A nanobody against a YcgL domain-containing protein

The binder covers a patch of this Pseudomonadota protein where several β-strands meet their neighbouring loops. The strands offer hydrophobic and aromatic side chains, with charged residues around them. All structures and binding outcomes described here come from computation rather than experiment.

Target sequence: MLSFIYRCNLKPDMYIYLAEEDNFEPMPKEIFNSLGIVEFSMELEISKKTKLAREDASTVFNNLKEHGFHIQLPSNESLEEIMARIANKKNKASAK

Starting nanobody: DVQLVESGGGLVNPGGSLRLSCAASGRTFSDNAMGWFRQAPGKEREFVVAINPVGAIFDAVSLEGRFTISRDNAKNTVYLQINSLRPEDTAVYYCASLGSSITSTALVPEDVYYWGQGTLVTVSS

Modelled complex:
């Protein structure tokens, strides 16, 4: 299936895959709102046989098919770490 | 304004392995697909393998997965692992900076924006 890939400006090594061009609606809003500006990077054909250095192609394909998106994290971070950082930053802003 | 510097070439026995490195200068590394071409004596430069910014890998079909590319964006470096070396793999190996959008394994030298100087791999016969 054809995927539409976007780069996050706050996390330069982080990528968002979409099943539909410019359709971020499937993403959890909390994650999407934390990304800042996203820029279109490329179109890429994804199948279970696609060779990806940092991701499991079957996982990416299934996420696109079932959820309409996939998040590729920087190689040194997990989703839990990013979400914790976002929550901590939000708490500091709220304390004002 | 991009410089590519290969290293790791040398003489190896058939069946051996070798790891080539390509150090890149500048930000353009993370925005571009990177790849390897090779030129055997008396032959034209041919595509080996490429990796795009998200980590999608595009191999030349005839090489049967013996060539593994990886990239380390933090170090601006691309690696080529060559396994099960054969005498026909003897060539000068060139690091290449490609455009941001590659979707095919049918790449030709004219698709390359910047070349490295090359590193010689010799497999004894």
């Amino acid at each position: 299936m054809l995927s539409f890939i976007y780069r996050c400006n706050l996390k330069p090594d982080m990528y968002i895959y979409l099943a539909e061009e410019d359709n971020f609606e499937p993403m959890p809003k909390e994650i999407f709102n934390s990304l800042g500006i996203v820029e279109f990077s490329m179109e890429l054909e994804i199948s279970k046989k696609t060779k990806l250095a940092r991701e499991d192609a079957s996982t990416v394909f299934n996420n696109l098919k079932e959820h309409g998106f996939h998040i590729q994290l920087p190689s040194n971070e997990s989703l839990e770490e990013i979400m914790a950082r976002i929550a901590n930053k939000k708490n500091k802003a709220s304390a004002k | 304004d991009v410089q590519l510097v290969e290293s790791g070439g040398g003489l190896v026995n058939p069946g051996g392995s070798l790891r080539l490195s390509c150090a890149a200068s500048g930000r353009t590394f993370s925005d571009n697909a990177m790849g390897w071409f090779r030129q055997a004596p008396g032959k034209e430069r041919e595509f080996v393998v490429a990796i795009n910014p998200v980590g999608a890998i595009f191999d030349a079909v005839s090489l049967e997965g013996r060539f593994t590319i990886s990239r380390d964006n933090a170090k601006n470096t691309v690696y080529l692992q060559i396994n099960s070396l054969r005498p026909e793999d003897t060539a000068v190996y060139y690091c290449a900076s490609l455009g941001s959008s590659i979707t095919s394994t049918a790449l030709v030298p004219e698709d390359v924006y910047y070349w490295g100087q090359g590193t010689l791999v010799t497999v004894s016969s």

Numbering is sequential along each chain, with no antibody scheme. At the start, the binder's CDR2 loop lies across target I5, Y15, M42 and L44 and hydrogen-bonds to the backbone of target K51 and A53. Each mutant is built on the working design, the best so far, and compared with it.

1. I51F/G55L/D59A alters three CDR2 residues. Binder I51 grazes target A53, G55 shares a backbone hydrogen bond with that alanine, and D59 packs against and forms a salt bridge with target K51. The mutant ranks far worse, with no reliable pose. Lost charge pairing or added bulk could be responsible.

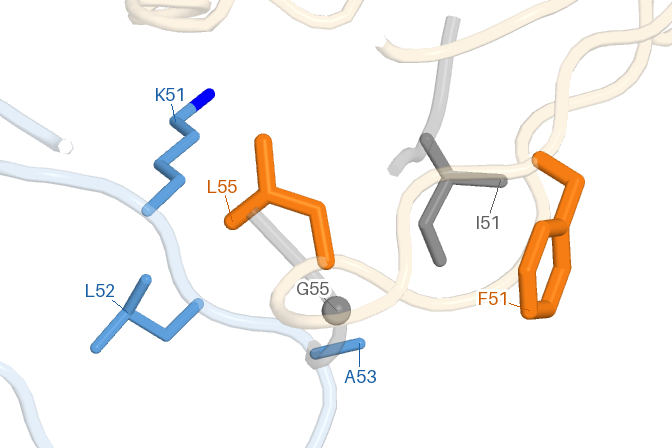
Binder G55L and I51F beside target K51, L52 and A53, with old side chains gray, new ones orange and target residues blue, as in every close-up. Only one of the repeated predictions is pictured each time, with dashes for its possible hydrogen bonds; the text counts only contacts that most of the models share.

2. G55D/S101R puts charges at the glycine bonded to target A53 and at a CDR3 serine with no regular target contact. The modelled interaction gets weaker. The binder's placement becomes uncertain, so contacts cannot show which charge matters.

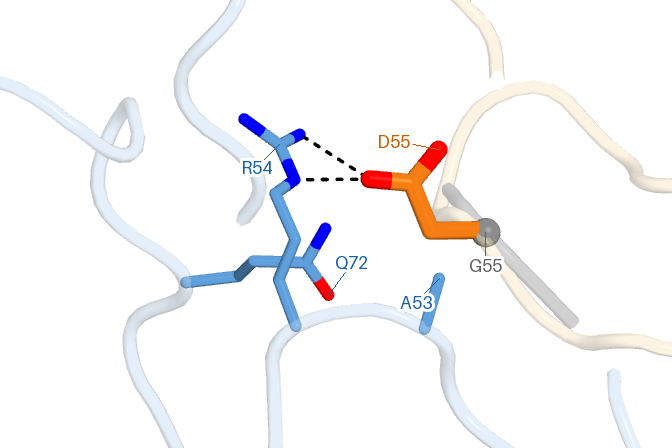
Binder G55D with target A53, R54 and Q72.

3. S30R/G55W/S104P spans all three CDRs. Binder S30 brushes target Y15, G55 bonds to target A53, and S104 makes no lasting contact. This mutant ranks better and becomes the working design. W55 keeps the backbone bond and packs against target D13, A53 and R54, while binder A56 and I57 lose their packing on target L44 and K51, respectively. R30 sits near the like-charged target R7, and P104 stays clear. The broad indole ring is the likeliest contributor, though it is not tested alone.

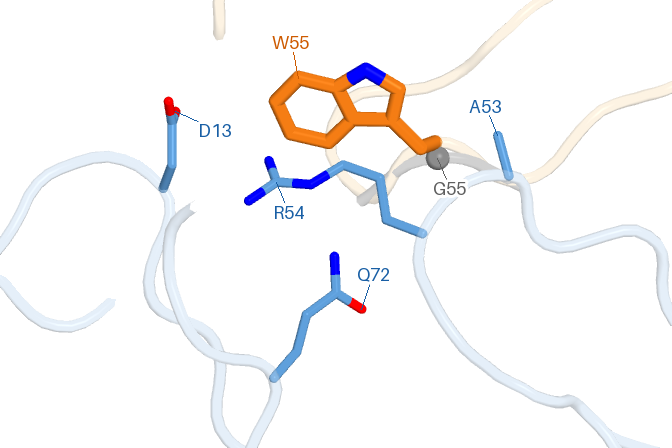
Binder G55W with target D13, A53, R54 and Q72.

4. A56V enlarges a CDR2 alanine that lightly touches target L44, K51 and L52. The modelled interaction gets much weaker, and no dependable pose emerges. This single mutation suggests there is little room for a branched side chain where the loop meets the target.

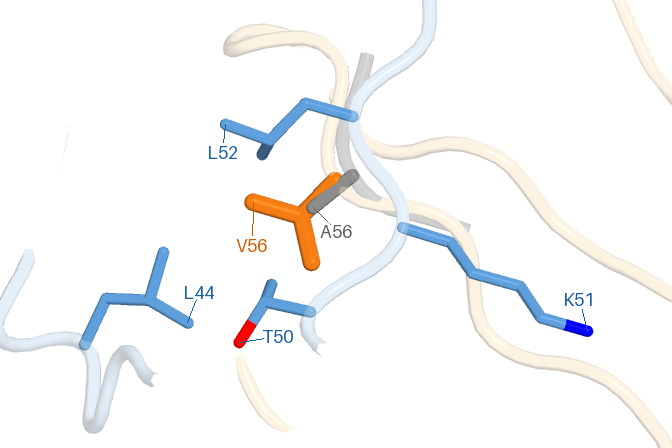
Binder A56V with target L44, T50, K51 and L52.

5. W55G/Y113D removes the ring lying on target D13, A53 and R54 and replaces a CDR3 tyrosine without steady target contact. The result ranks far worse and cannot be docked with confidence. Losing the ring's packing plausibly hurts, but D113 may also disturb CDR3.

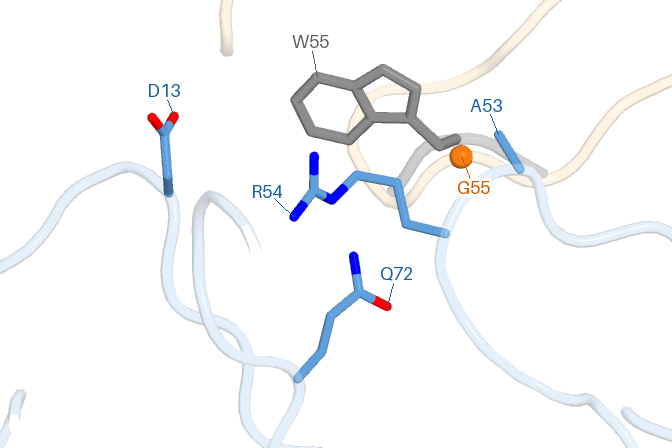
Binder W55G with target D13, A53, R54 and Q72.

6. S100A takes the hydroxyl off a CDR3 serine that just reaches target M42. The modelled interaction gets stronger, and the mutation is carried forward. A100 now packs on M42, binder V54 adds packing on target Y17, and binder A56 regains target L44. A methyl group probably suits the nonpolar methionine better than a hydroxyl does, letting CDR2 settle too.

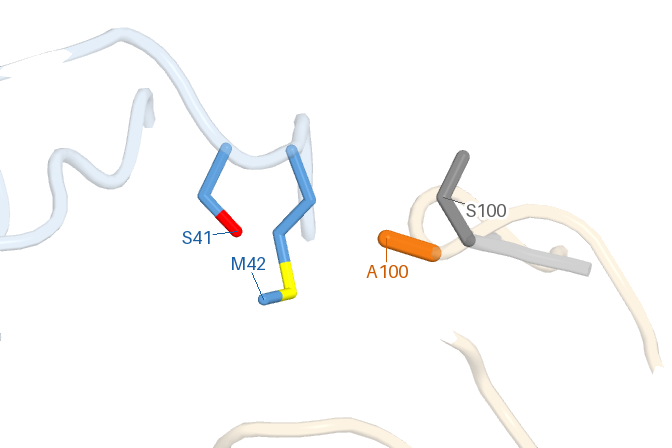
Binder S100A with target S41 and M42.

7. R30F replaces a CDR1 arginine that, in the current model, forms a salt bridge with target D13. It ranks worse. F30 only skims target Y15, so it appears to give up a charge pair for very little packing.

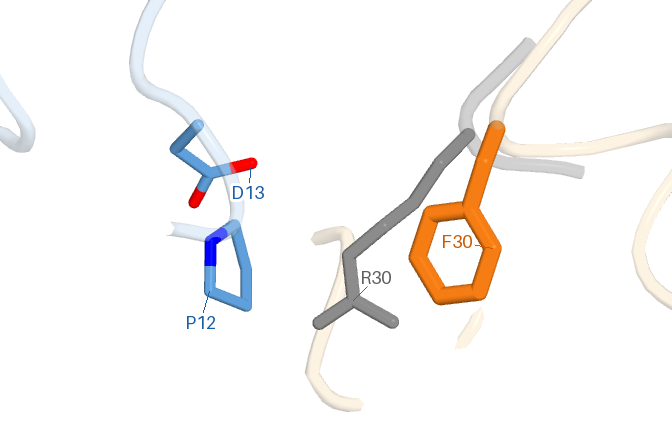
Binder R30F with target P12 and D13.

8. V54F/A56E/I57H changes the middle of CDR2. Binder V54 packs among target I5, Y15, Y17 and M42 and hydrogen-bonds through its backbone to target Q72. Binder A56 rests on target L44, while I57 bonds to the target K51 backbone and packs on target A53. The modelled interaction is far weaker, leaving no trustworthy pose. Crowding or a charge against leucine could explain it.

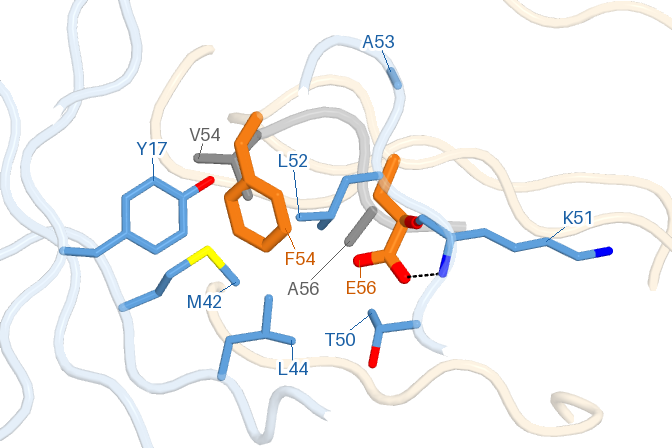
Binder V54F and A56E with target Y17, M42, L44 and T50 to A53.

9. S101T/A106D changes two CDR3 residues: S101 hydrogen-bonds to the backbone of target E43, and A106 has no consistent contact. The pair ranks worse. T101 only grazes target M42 and E43, D106 stays off the target, and binder V54 and A56 lose their packing on target Y17 and L44. The binder seems to shift, though either mutation could cause that.

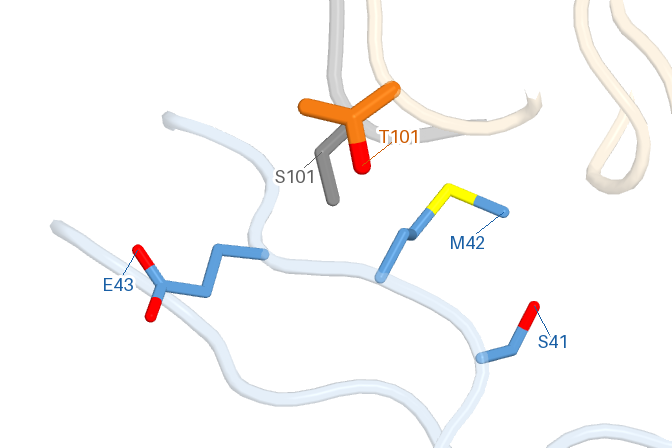
Binder S101T with target S41, M42 and E43.

10. W55G/S101R removes the ring covering target D13, A53 and R54 along with the serine bonded to target E43. The modelled interaction weakens greatly. G55 retains the backbone bond to target A53 but none of the packing, R101 finds no stable partner, and binder V54 loses target Y17. The backbone bond evidently does not compensate for these combined losses.

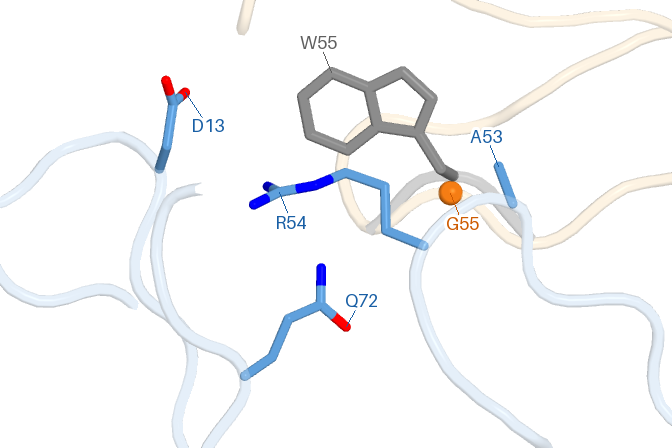
Binder W55G near target D13, A53, R54 and Q72.

11. P53F/V54F/S101W puts aromatic rings at three sites. Binder P53 lies on target M42, V54 sits in the hydrophobic cluster, and S101 bonds to target E43. This combination ranks far worse, with no convincing placement. Three large rings may be too much for the space around M42.

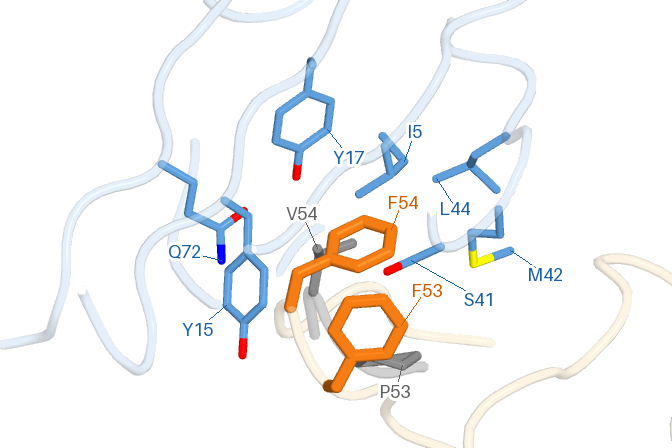
Binder V54F and P53F with target I5, Y15, Y17, S41, M42, L44 and Q72.

12. R30Y/D59Y replaces the binder's salt-bridge partners for target D13 and K51. The modelled interaction gets weaker. Y30 makes only glancing contact with target R7, P12, D13 and Y15. Y59 packs on target K51, which now pairs with binder E64. As with F30, a ring at position 30 seems a poor substitute for arginine, although Y59 may share the cost.

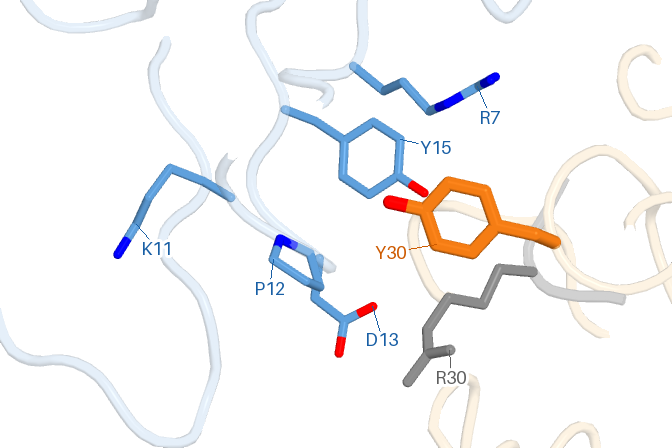
Binder R30Y with target R7, K11, P12, D13 and Y15.

13. S101T/D111N adds a methyl to the serine bonded to target E43 and neutralizes a CDR3 aspartate with no persistent contact. The mutant ranks better and takes over as the working design. T101 keeps the hydrogen bond and also packs on E43, while N111 remains off the target. Threonine fared differently in mutant 9, so its companion mutation matters, and the gain cannot be credited to T101 alone.

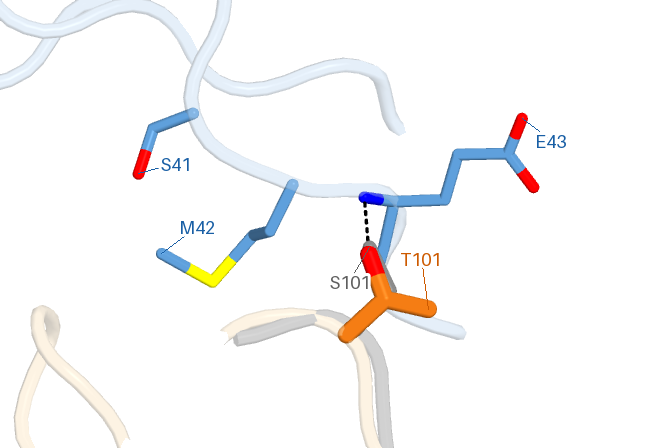
Binder S101T near target S41, M42 and E43.

14. P53N/V54I/W55I changes consecutive CDR2 residues, which touch target M42, the hydrophobic cluster, and target D13, A53 and R54, respectively. It ranks far worse and yields no reliable complex. Losing proline's rigidity and tryptophan's flat face, while enlarging the valine, may spoil the loop's fit.

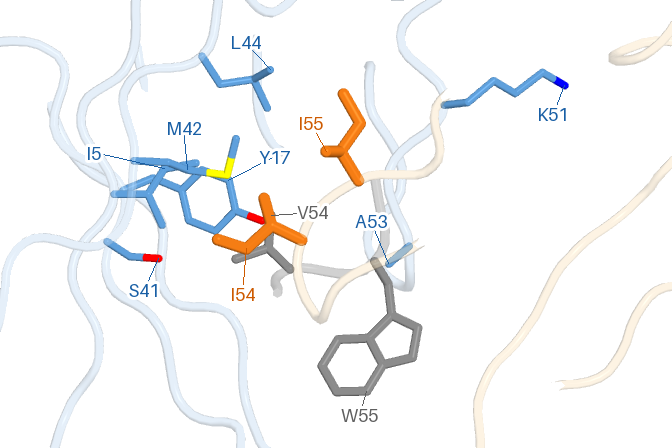
Binder V54I and W55I with target I5, Y17, S41, M42, L44, K51 and A53.

15. D31L/P53G replaces the CDR1 aspartate paired with target R7 and the proline on target M42. The modelled interaction becomes much weaker, and the pose is unresolved. Leucine cannot form the salt bridge, and glycine may loosen CDR2, so either could contribute.

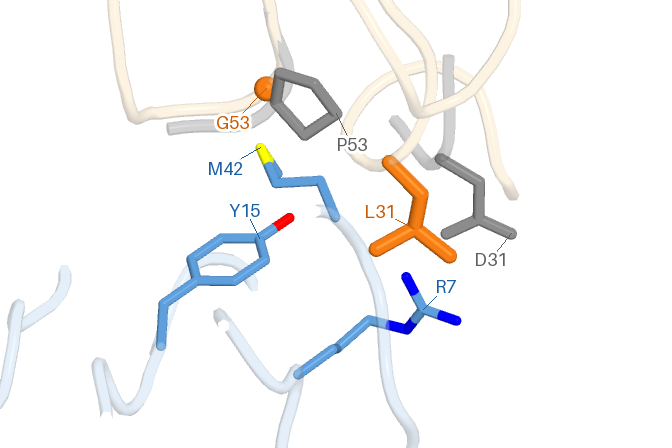
Binder D31L and P53G, overlaid on the earlier design's pose, with target R7, Y15 and M42.

16. V54I/A56D enlarges the valine among target I5, Y15, Y17 and M42 and charges the alanine on target L44. The mutant ranks far worse, without a credible pose. Aspartate would be poorly solvated against leucine, but isoleucine's own effect is unknown.

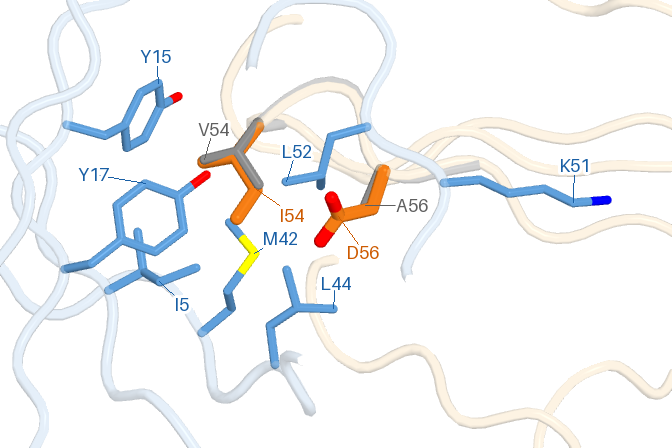
Binder V54I and A56D, overlaid on the earlier design's pose, with target I5, Y15, Y17, M42, L44, K51 and L52.

17. D31Y/W55E/I57K replaces the partner of target R7, the ring on target D13, A53 and R54, and the residue bonded to the target K51 backbone. The modelled interaction gets far weaker, with no settled pose. Besides losing a salt bridge and the ring, the mutant could bring like charges near target D13 and K51.

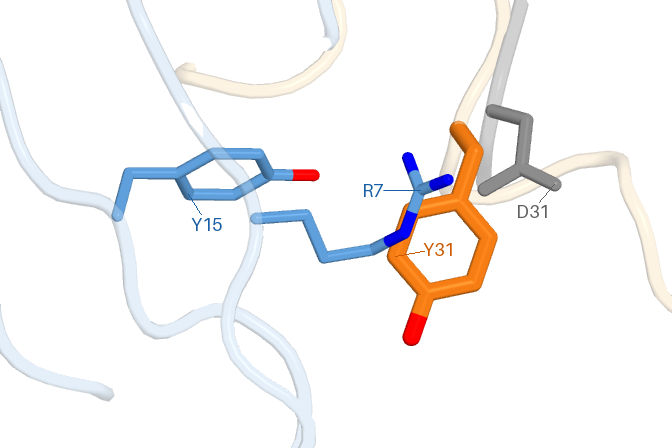
Binder D31Y, overlaid on the earlier design's pose, with target R7 and Y15.

The best design overall is mutant 13, carrying S30R/G55W/S100A/S101T/S104P/D111N. It ranks far better than the starting nanobody, and its predicted interface is moderately confident.

Final nanobody: DVQLVESGGGLVNPGGSLRLSCAASGRTFRDNAMGWFRQAPGKEREFVVAINPVWAIFDAVSLEGRFTISRDNAKNTVYLQINSLRPEDTAVYYCASLGATITPTALVPENVYYWGQGTLVTVSS

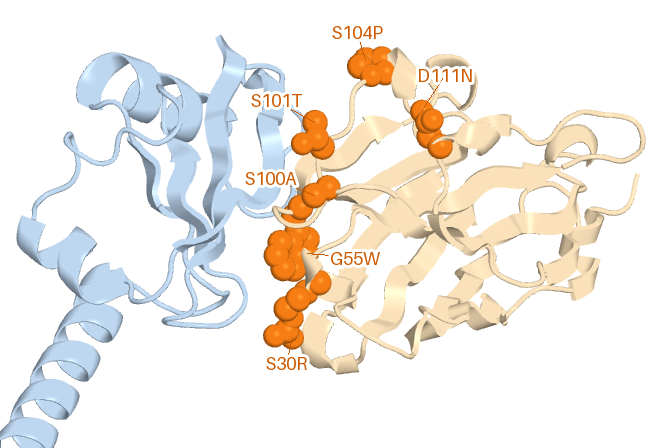
The final complex, with the target pale blue, the binder pale orange and side chains that differ from the start as orange spheres.

The predictions favor compact nonpolar side chains against this target's strands: binder P53 and A100 on target M42, V54 among target I5, Y15, Y17 and M42, and A56 on target L44. They also favor a broad ring, W55, over target D13, A53 and R54, and a small hydroxyl-bearing residue at binder position 101 for the target E43 backbone. CDR2 should keep its backbone hydrogen bonds to target K51, A53 and Q72.

Around the rim, the models favor acidic binder D31 and D59 opposite target R7 and K51, with framework N73 hydrogen-bonding to target D13. Arginine is preferred to an aromatic at binder position 30, although its salt bridge is not a steady feature of the final model. Avoid enlarging binder A56. Extra bulk at binder positions 53 and 54, charge at 55, 56 or 101, and removal of the rim's acids also look unfavorable, though those changes were tested only in combination.